Side-chain changes in a minibinder for ribosome hibernation promoting factor

The target is ribosome hibernation promoting factor from a Clostridiales bacterium, a protein that helps hold ribosomes in an inactive state. Its site combines helices, strands and loops, with hydrophobic side chains among charged ones.

Target sequence: MKAEFVLRKFTLTDDIKEKIEKKLSHFDRFFPDDTQVVITLFKEGIDEVVELTIYDKGTFYRAEQYSSDVLTSMDLAVEVIDGQIRKYKTKLEKRLREGAFADYADDVEEEETDFKIIKTKRFLYKPESLEEAILQMNLLGHQFYVFKNEEDDAICVVYRRNKNDYGLIEPID

The starting binder, 69 residues in two helices: GLSQREKDLIRRLLRQLLRESTADAEAEIAEIERRGSGEDADAEVEETLRNLEQTEEQFRQVFRELRAQ

Computed backbone of the complex, before any changes:
Amino acid sequence: MKAEFVLRKFTLTDDIKEKIEKKLSHFDRFFPDDTQVVITLFKEGIDEVVELTIYDKGTFYRAEQYSSDVLTSMDLAVEVIDGQIRKYKTKLEKRLREGAFADYADDVEEEETDFKIIKTKRFLYKPESLEEAILQMNLLGHQFYVFKNEEDDAICVVYRRNKNDYGLIEPID
Amino acid sequence: GLSQREKDLIRRLLRQLLRESTADAEAEIAEIERRGSGEDADAEVEETLRNLEQTEEQFRQVFRELRAQ
Repeated sequence: MKAEFVLRKFTLTDDIKEKIEKKLSHFDRFFPDDTQVVITLFKEGIDEVVELTIYDKGTFYRAEQYSSDVLTSMDLAVEVIDGQIRKYKTKLEKRLREGAFADYADDVEEEETDFKIIKTKRFLYKPESLEEAILQMNLLGHQFYVFKNEEDDAICVVYRRNKNDYGLIEPID
Repeated sequence: GLSQREKDLIRRLLRQLLRESTADAEAEIAEIERRGSGEDADAEVEETLRNLEQTEEQFRQVFRELRAQ
């Protein structure tokens, strides 16, 4: 990790800097070697404050911790970020099992006769504009919608993103 | 009904959708944590993961429908 110290009216001795860097090395196993870290040190009243920010590929983790001792504040900040990483790793490991499900979906052909979730009649009916497809997806309360785009007759998928945005997946060919 | 070629294309597009939705959820969680932590940030993360779970469930339903045709 590439550590940068930002000092705001705070005197950082070499001894303290080495101890902070040693505590930071805990994260080396979670992040690439070129991960940027900014450690801001300042005083607020009787407190010595650590703001720890880890930047990773447009993602960041941040903790700001207060105590009477900067090394204690650093320990607390490490613990906060460590908890954040563990929380997300656990949830992502469930998604890795879903990745195995995606392989399963490629390799397994099972017959199920009871469900028709694709609107076959709509594909036979006529192509739709992207705007119409979005309106249909929203009306149905679905997270994605398969349609034939009127612009090029290509089968596309429109889907909801988390910020009231939409994504469009098109065949390249 | 759908031809086998159309079914194969839809399956391919939906696998790409699942990859994109997973990546979007990762990016959104990272953005939420960048803006700050706390009870509101935790609620936003839970909503993001819930939306991804709904997408995964719908994905499974569509694959079952494609096999049934």

All structures and outcomes here are computed predictions, and none has been confirmed by experiment. Each trial alters the best design so far, called the template. Changed residues belong to the binder, and the partners they touch belong to the target.

Trial 1 makes Glu6Asn and Glu33Asp in the first helix, where Glu6 rests on Ile155 and Glu33 grazes Gln84. The variant scores about level with the template, which stays. The pose shifts, but Asn6 keeps Ile155, and Asp33 only brushes Phe60 and Tyr88.

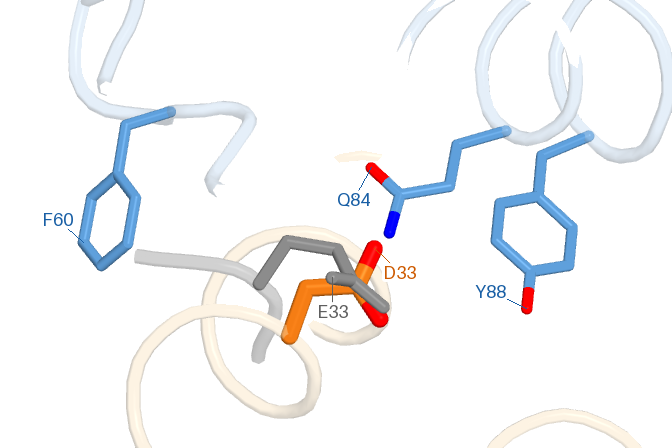
Glu33Asp with target Phe60, Gln84 and Tyr88; the old side chain is gray, the new one orange and the target's residues blue. Only one of the repeated predictions is pictured each time, with dashes for its possible hydrogen bonds; the text goes by what most predictions agree on, which may be fewer bonds.

Trial 2 pairs Leu9Phe with Glu20Met. Leu9 lies against Ile155, while Glu20 skims Tyr159 and Ile169. Predicted affinity falls, and both are dropped. The binder cannot be placed reliably, so the cause is unclear.

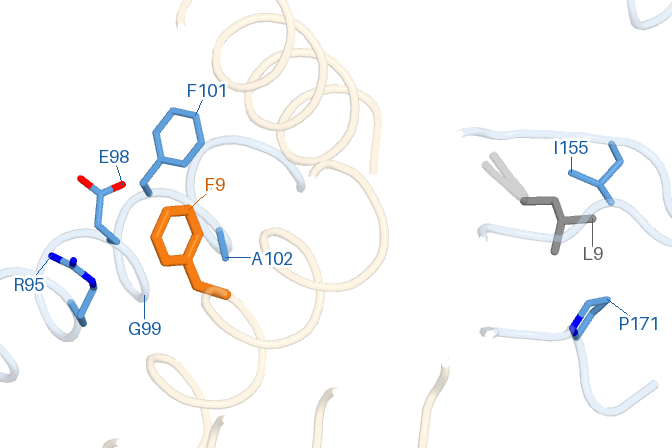
Leu9Phe overlaid on the template's pose, with target Phe101, Ile155 and Pro171.

Trial 3 tries Leu17Phe and Glu26Lys. Leu17 touches Phe144, Tyr159 and Ile169, and Glu26 just reaches Leu92. The prediction is roughly a tie, so the template stands. In a shifted pose, Phe17 keeps the same partners and Lys26 meets Leu96. Gains may be offset by losses, including the salt bridge from binder Asp24 to target Arg161.

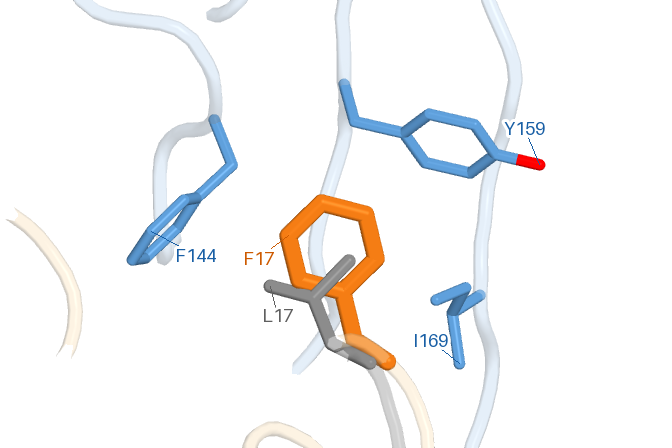
Leu17Phe in the variant's pose, with target Phe144, Tyr159 and Ile169.

Trial 4 makes Gln58Trp and Arg67Tyr in the second helix. Gln58 sits against His142 and Phe144 and hydrogen-bonds to the backbone of Gln143 and Phe144; Arg67 touches Glu109 and Glu110. The pair is inferior by the score and is discarded. Its pose is uncertain, but tryptophan probably cannot reproduce the glutamine's hydrogen bonds.

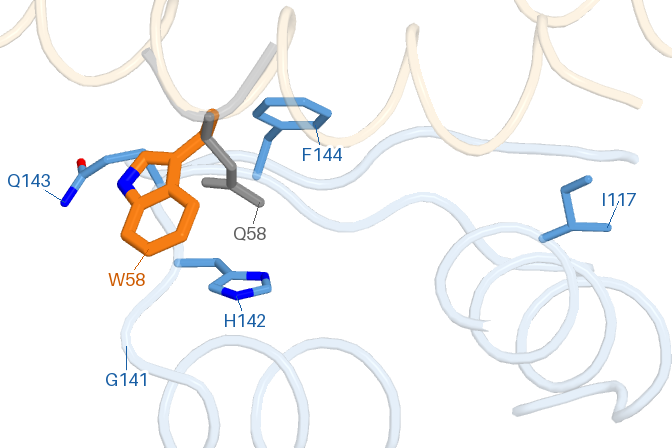
Gln58Trp with target His142, Gln143 and Phe144.

Trial 5 is Glu46Phe alone, at a second-helix position with no steady partner. Predicted affinity rises sharply, and this becomes the template. The pose shifts, and Phe46 nestles among Phe30, Phe31, Ile85, Tyr88 and Lys89. The ring likely buries a largely hydrophobic patch that a charged glutamate could not use.

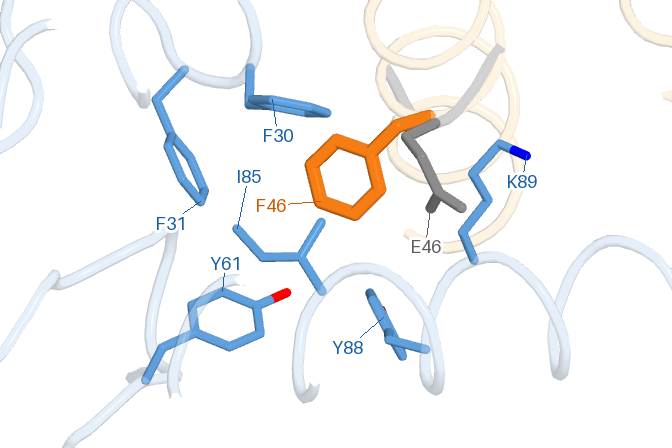
Glu46Phe in the variant's pose, with target Phe30, Phe31, Ile85, Tyr88 and Lys89.

Trial 6 combines Thr55Ile and Arg60Glu. Thr55 contacts Gln143 and Phe144, while Arg60 leans on Tyr104 near the similarly charged Arg95. The variant comes out behind in the prediction and is dropped. Ile55 keeps both partners and Glu60 hydrogen-bonds to Tyr104, but binder Arg50 loses its bond to the backbone of target Phe30, which may contribute.

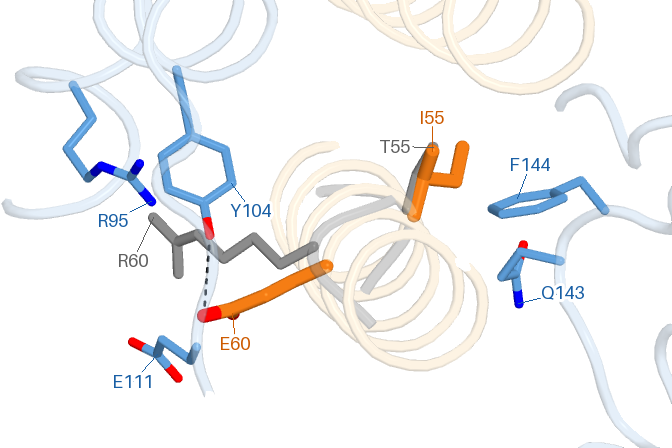
Thr55Ile and Arg60Glu with target Arg95, Tyr104, Gln143 and Phe144.

In trial 7, Asp40Glu lengthens a side chain that forms a salt bridge with Arg29. Predicted affinity hardly moves, and the template remains. Glu40 only grazes Arg29, suggesting that this bridge matters little.

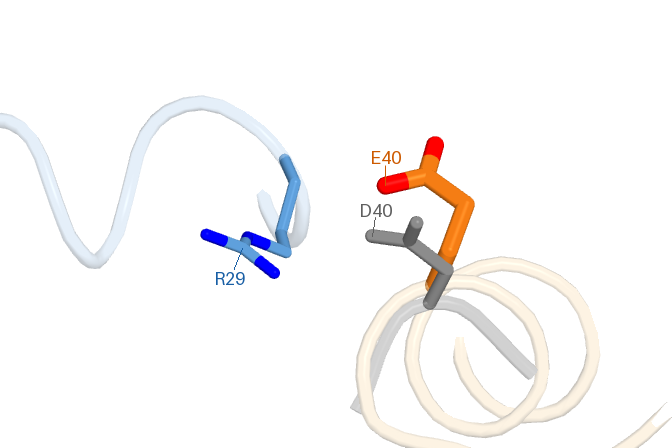
Asp40Glu with target Arg29.

Trial 8 brings Glu57Ile and Phe59Ile. Glu57 has no consistent contact, and Phe59 lies on Tyr104, Ala105 and Val108. The pair scores above the template, and both changes carry forward. Ile57 still lacks a partner, while Ile59 meets Phe144. Binder Leu18 gains target Phe101, and binder Arg15 and Glu53 form salt bridges with target Asp106 and Arg95, respectively. A smaller residue at 59 may let the interface resettle, though neither change is tested alone.

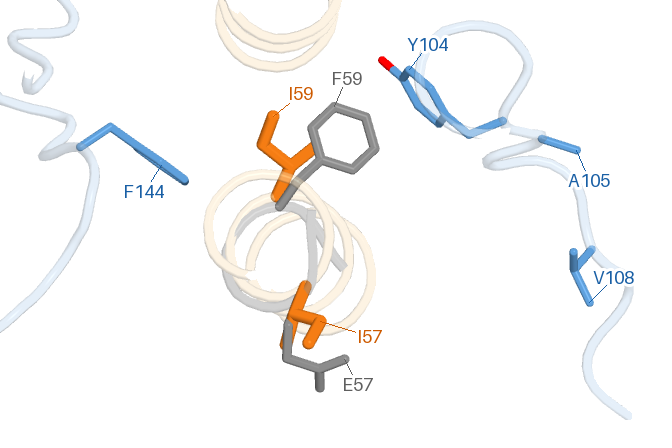
Phe59Ile and Glu57Ile with target Tyr104, Ala105, Val108 and Phe144.

Trial 9 joins Glu39Pro to Asp40Glu. Both original acids form salt bridges with Arg29. The score is about even, and neither change is kept. Pro39 still touches Arg29 and Glu40 holds its bridge, so the charge at 39 seems dispensable.

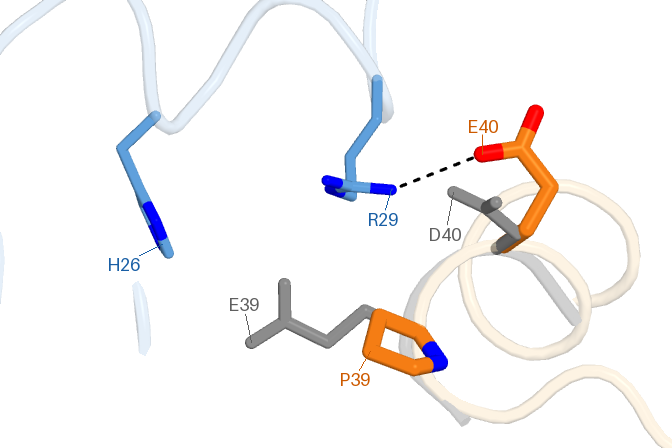
Glu39Pro and Asp40Glu with target His26 and Arg29.

Trial 10 makes Leu17Val and Glu39Phe. Leu17 contacts Phe144, Tyr159 and Ile169, and Glu39 pairs with Arg29. Together the changes are predicted to stabilize the complex, giving a new template. Val17 trades Phe144 for Val157, and Phe39 spreads across His26, Arg29 and Phe30. Covering more of the surface beside binder Phe46 plausibly helps, but the valine may share the credit.

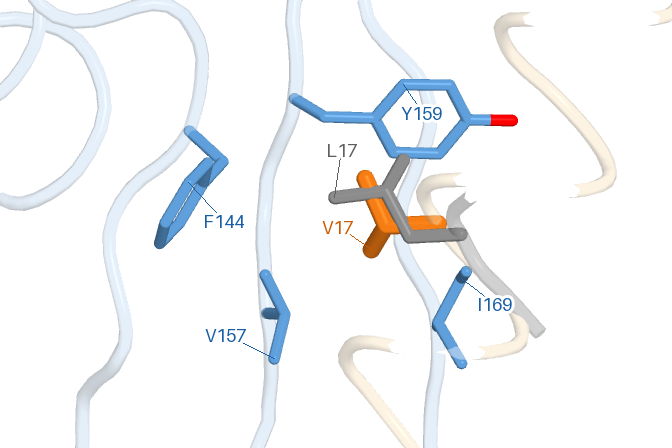
Leu17Val with target Phe144, Val157, Tyr159 and Ile169.

Trial 11 tests Leu49Phe and Glu53Arg. Leu49 touches Leu92, Glu93 and Leu96. Glu53 hydrogen-bonds to Tyr88, forms a salt bridge with Arg95 and contacts Leu92 and Phe101. The variant scores below the template and is set aside. Phe49 adds Lys89, which binder Phe46 loses, while Arg53 hydrogen-bonds to Thr59 and Tyr61 instead. Crowding or the reversed charge near target Arg95 could be responsible.

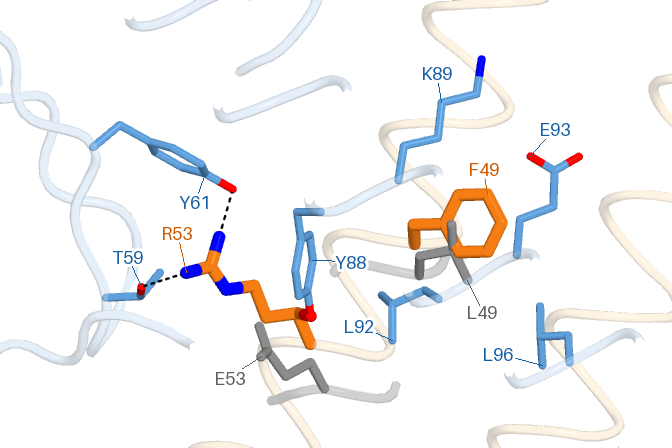
Glu53Arg and Leu49Phe with target Thr59, Tyr61, Tyr88, Lys89 and Leu92.

Trial 12 introduces Glu56Asp and Gln58Leu. Glu56 pairs with Arg95 and touches Phe101; Gln58 lies along His142, Gln143 and Phe144, bonding to the Gln143 backbone. Predicted affinity falls, leaving the template in place. Asp56 keeps its partners, but Leu58 loses Gln143, as does binder Thr55. The missing hydrogen bond is a likely cause.

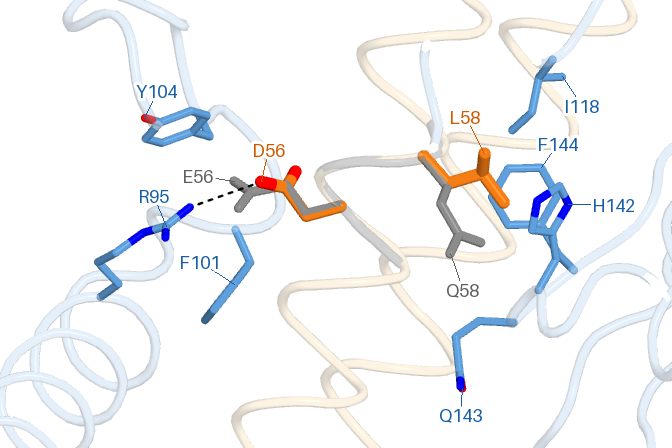
Gln58Leu and Glu56Asp with target Arg95, Phe101, His142, Gln143 and Phe144.

Trial 13 makes Leu14Lys and Glu53Leu. Leu14 sits on Phe144, Val146 and Val157, and Glu53 has its polar links to Tyr88 and Arg95. The variant comes out far behind in the prediction and is dropped. No dependable pose emerges, but lysine would put a charge on a hydrophobic surface, and leucine could make neither polar link.

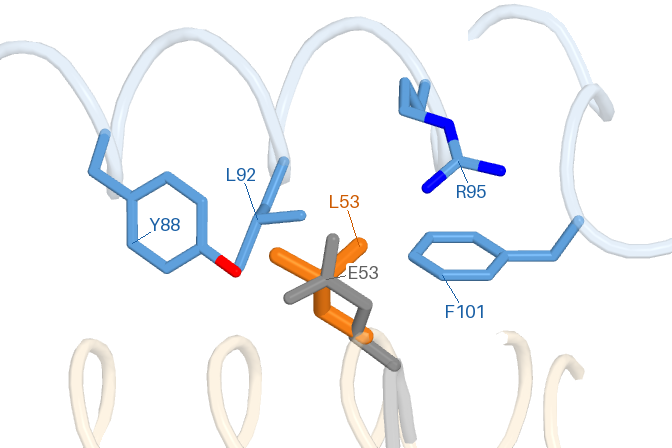
Glu53Leu overlaid on the template's pose, with target Tyr88, Leu92, Arg95 and Phe101.

In trial 14, Arg60Val removes a positive charge near target Arg95. The two designs score alike, and the template is retained. Val60 touches Tyr104, but binder Glu53 loses its bridge to Arg95, perhaps cancelling any benefit.

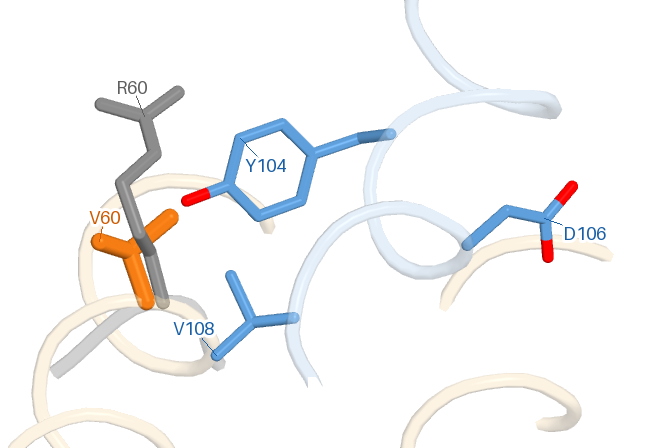
Arg60Val with target Tyr104, Asp106 and Val108.

Trial 15 couples Phe39Tyr with Asp42Trp. Phe39 covers His26, Arg29 and Phe30, while Asp42 lightly touches Phe30, Arg86 and Lys89. The pair is predicted to destabilize the complex greatly and is not kept. With the pose unresolved, crowding by tryptophan is only a guess, and the tyrosine hydroxyl could also matter.

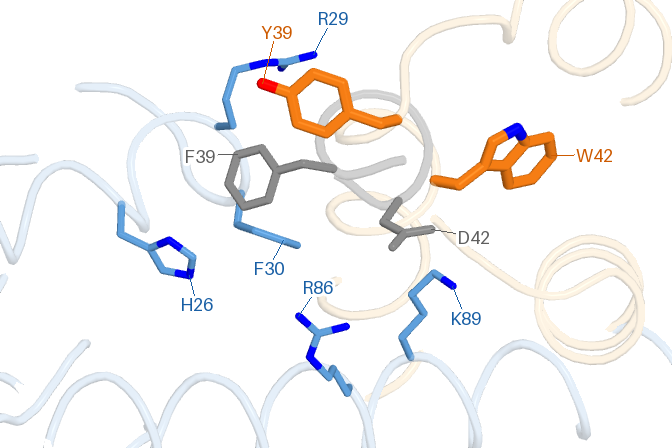
Phe39Tyr and Asp42Trp overlaid on the template's pose, with target His26, Arg29, Phe30, Arg86 and Lys89.

The best design is the template from trial 10, which scores far above the start and carries Leu17Val, Glu39Phe, Glu46Phe, Glu57Ile and Phe59Ile.

Its sequence: GLSQREKDLIRRLLRQVLRESTADAEAEIAEIERRGSGFDADAEVFETLRNLEQTEIQIRQVFRELRAQ

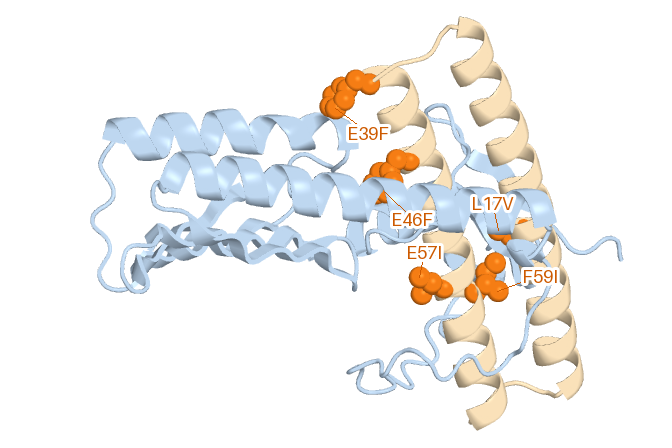
The final complex, with the target pale blue, the binder pale orange and the changed side chains as orange spheres.

The predictions favor a binder that covers two hydrophobic areas. On the target's helices, the clearest preference is for phenylalanine at binder position 46, with Phe39 and Leu49 alongside. On the target's strands, aliphatic side chains at binder positions 9, 13, 14, 17 and 59 cover the surface around target Phe144, Ile155 and Val157. The favored polar residues are Gln58, for its bond to the target backbone, and acids at binder positions 53 and 56, facing target Arg95.

Binder positions 40 and 60 tolerate the single changes tried. The predictions argue against a charge at 14, extra bulk at 9, 42 or 49, and replacing Glu53 or Gln58, although each of these cautions rests on paired changes.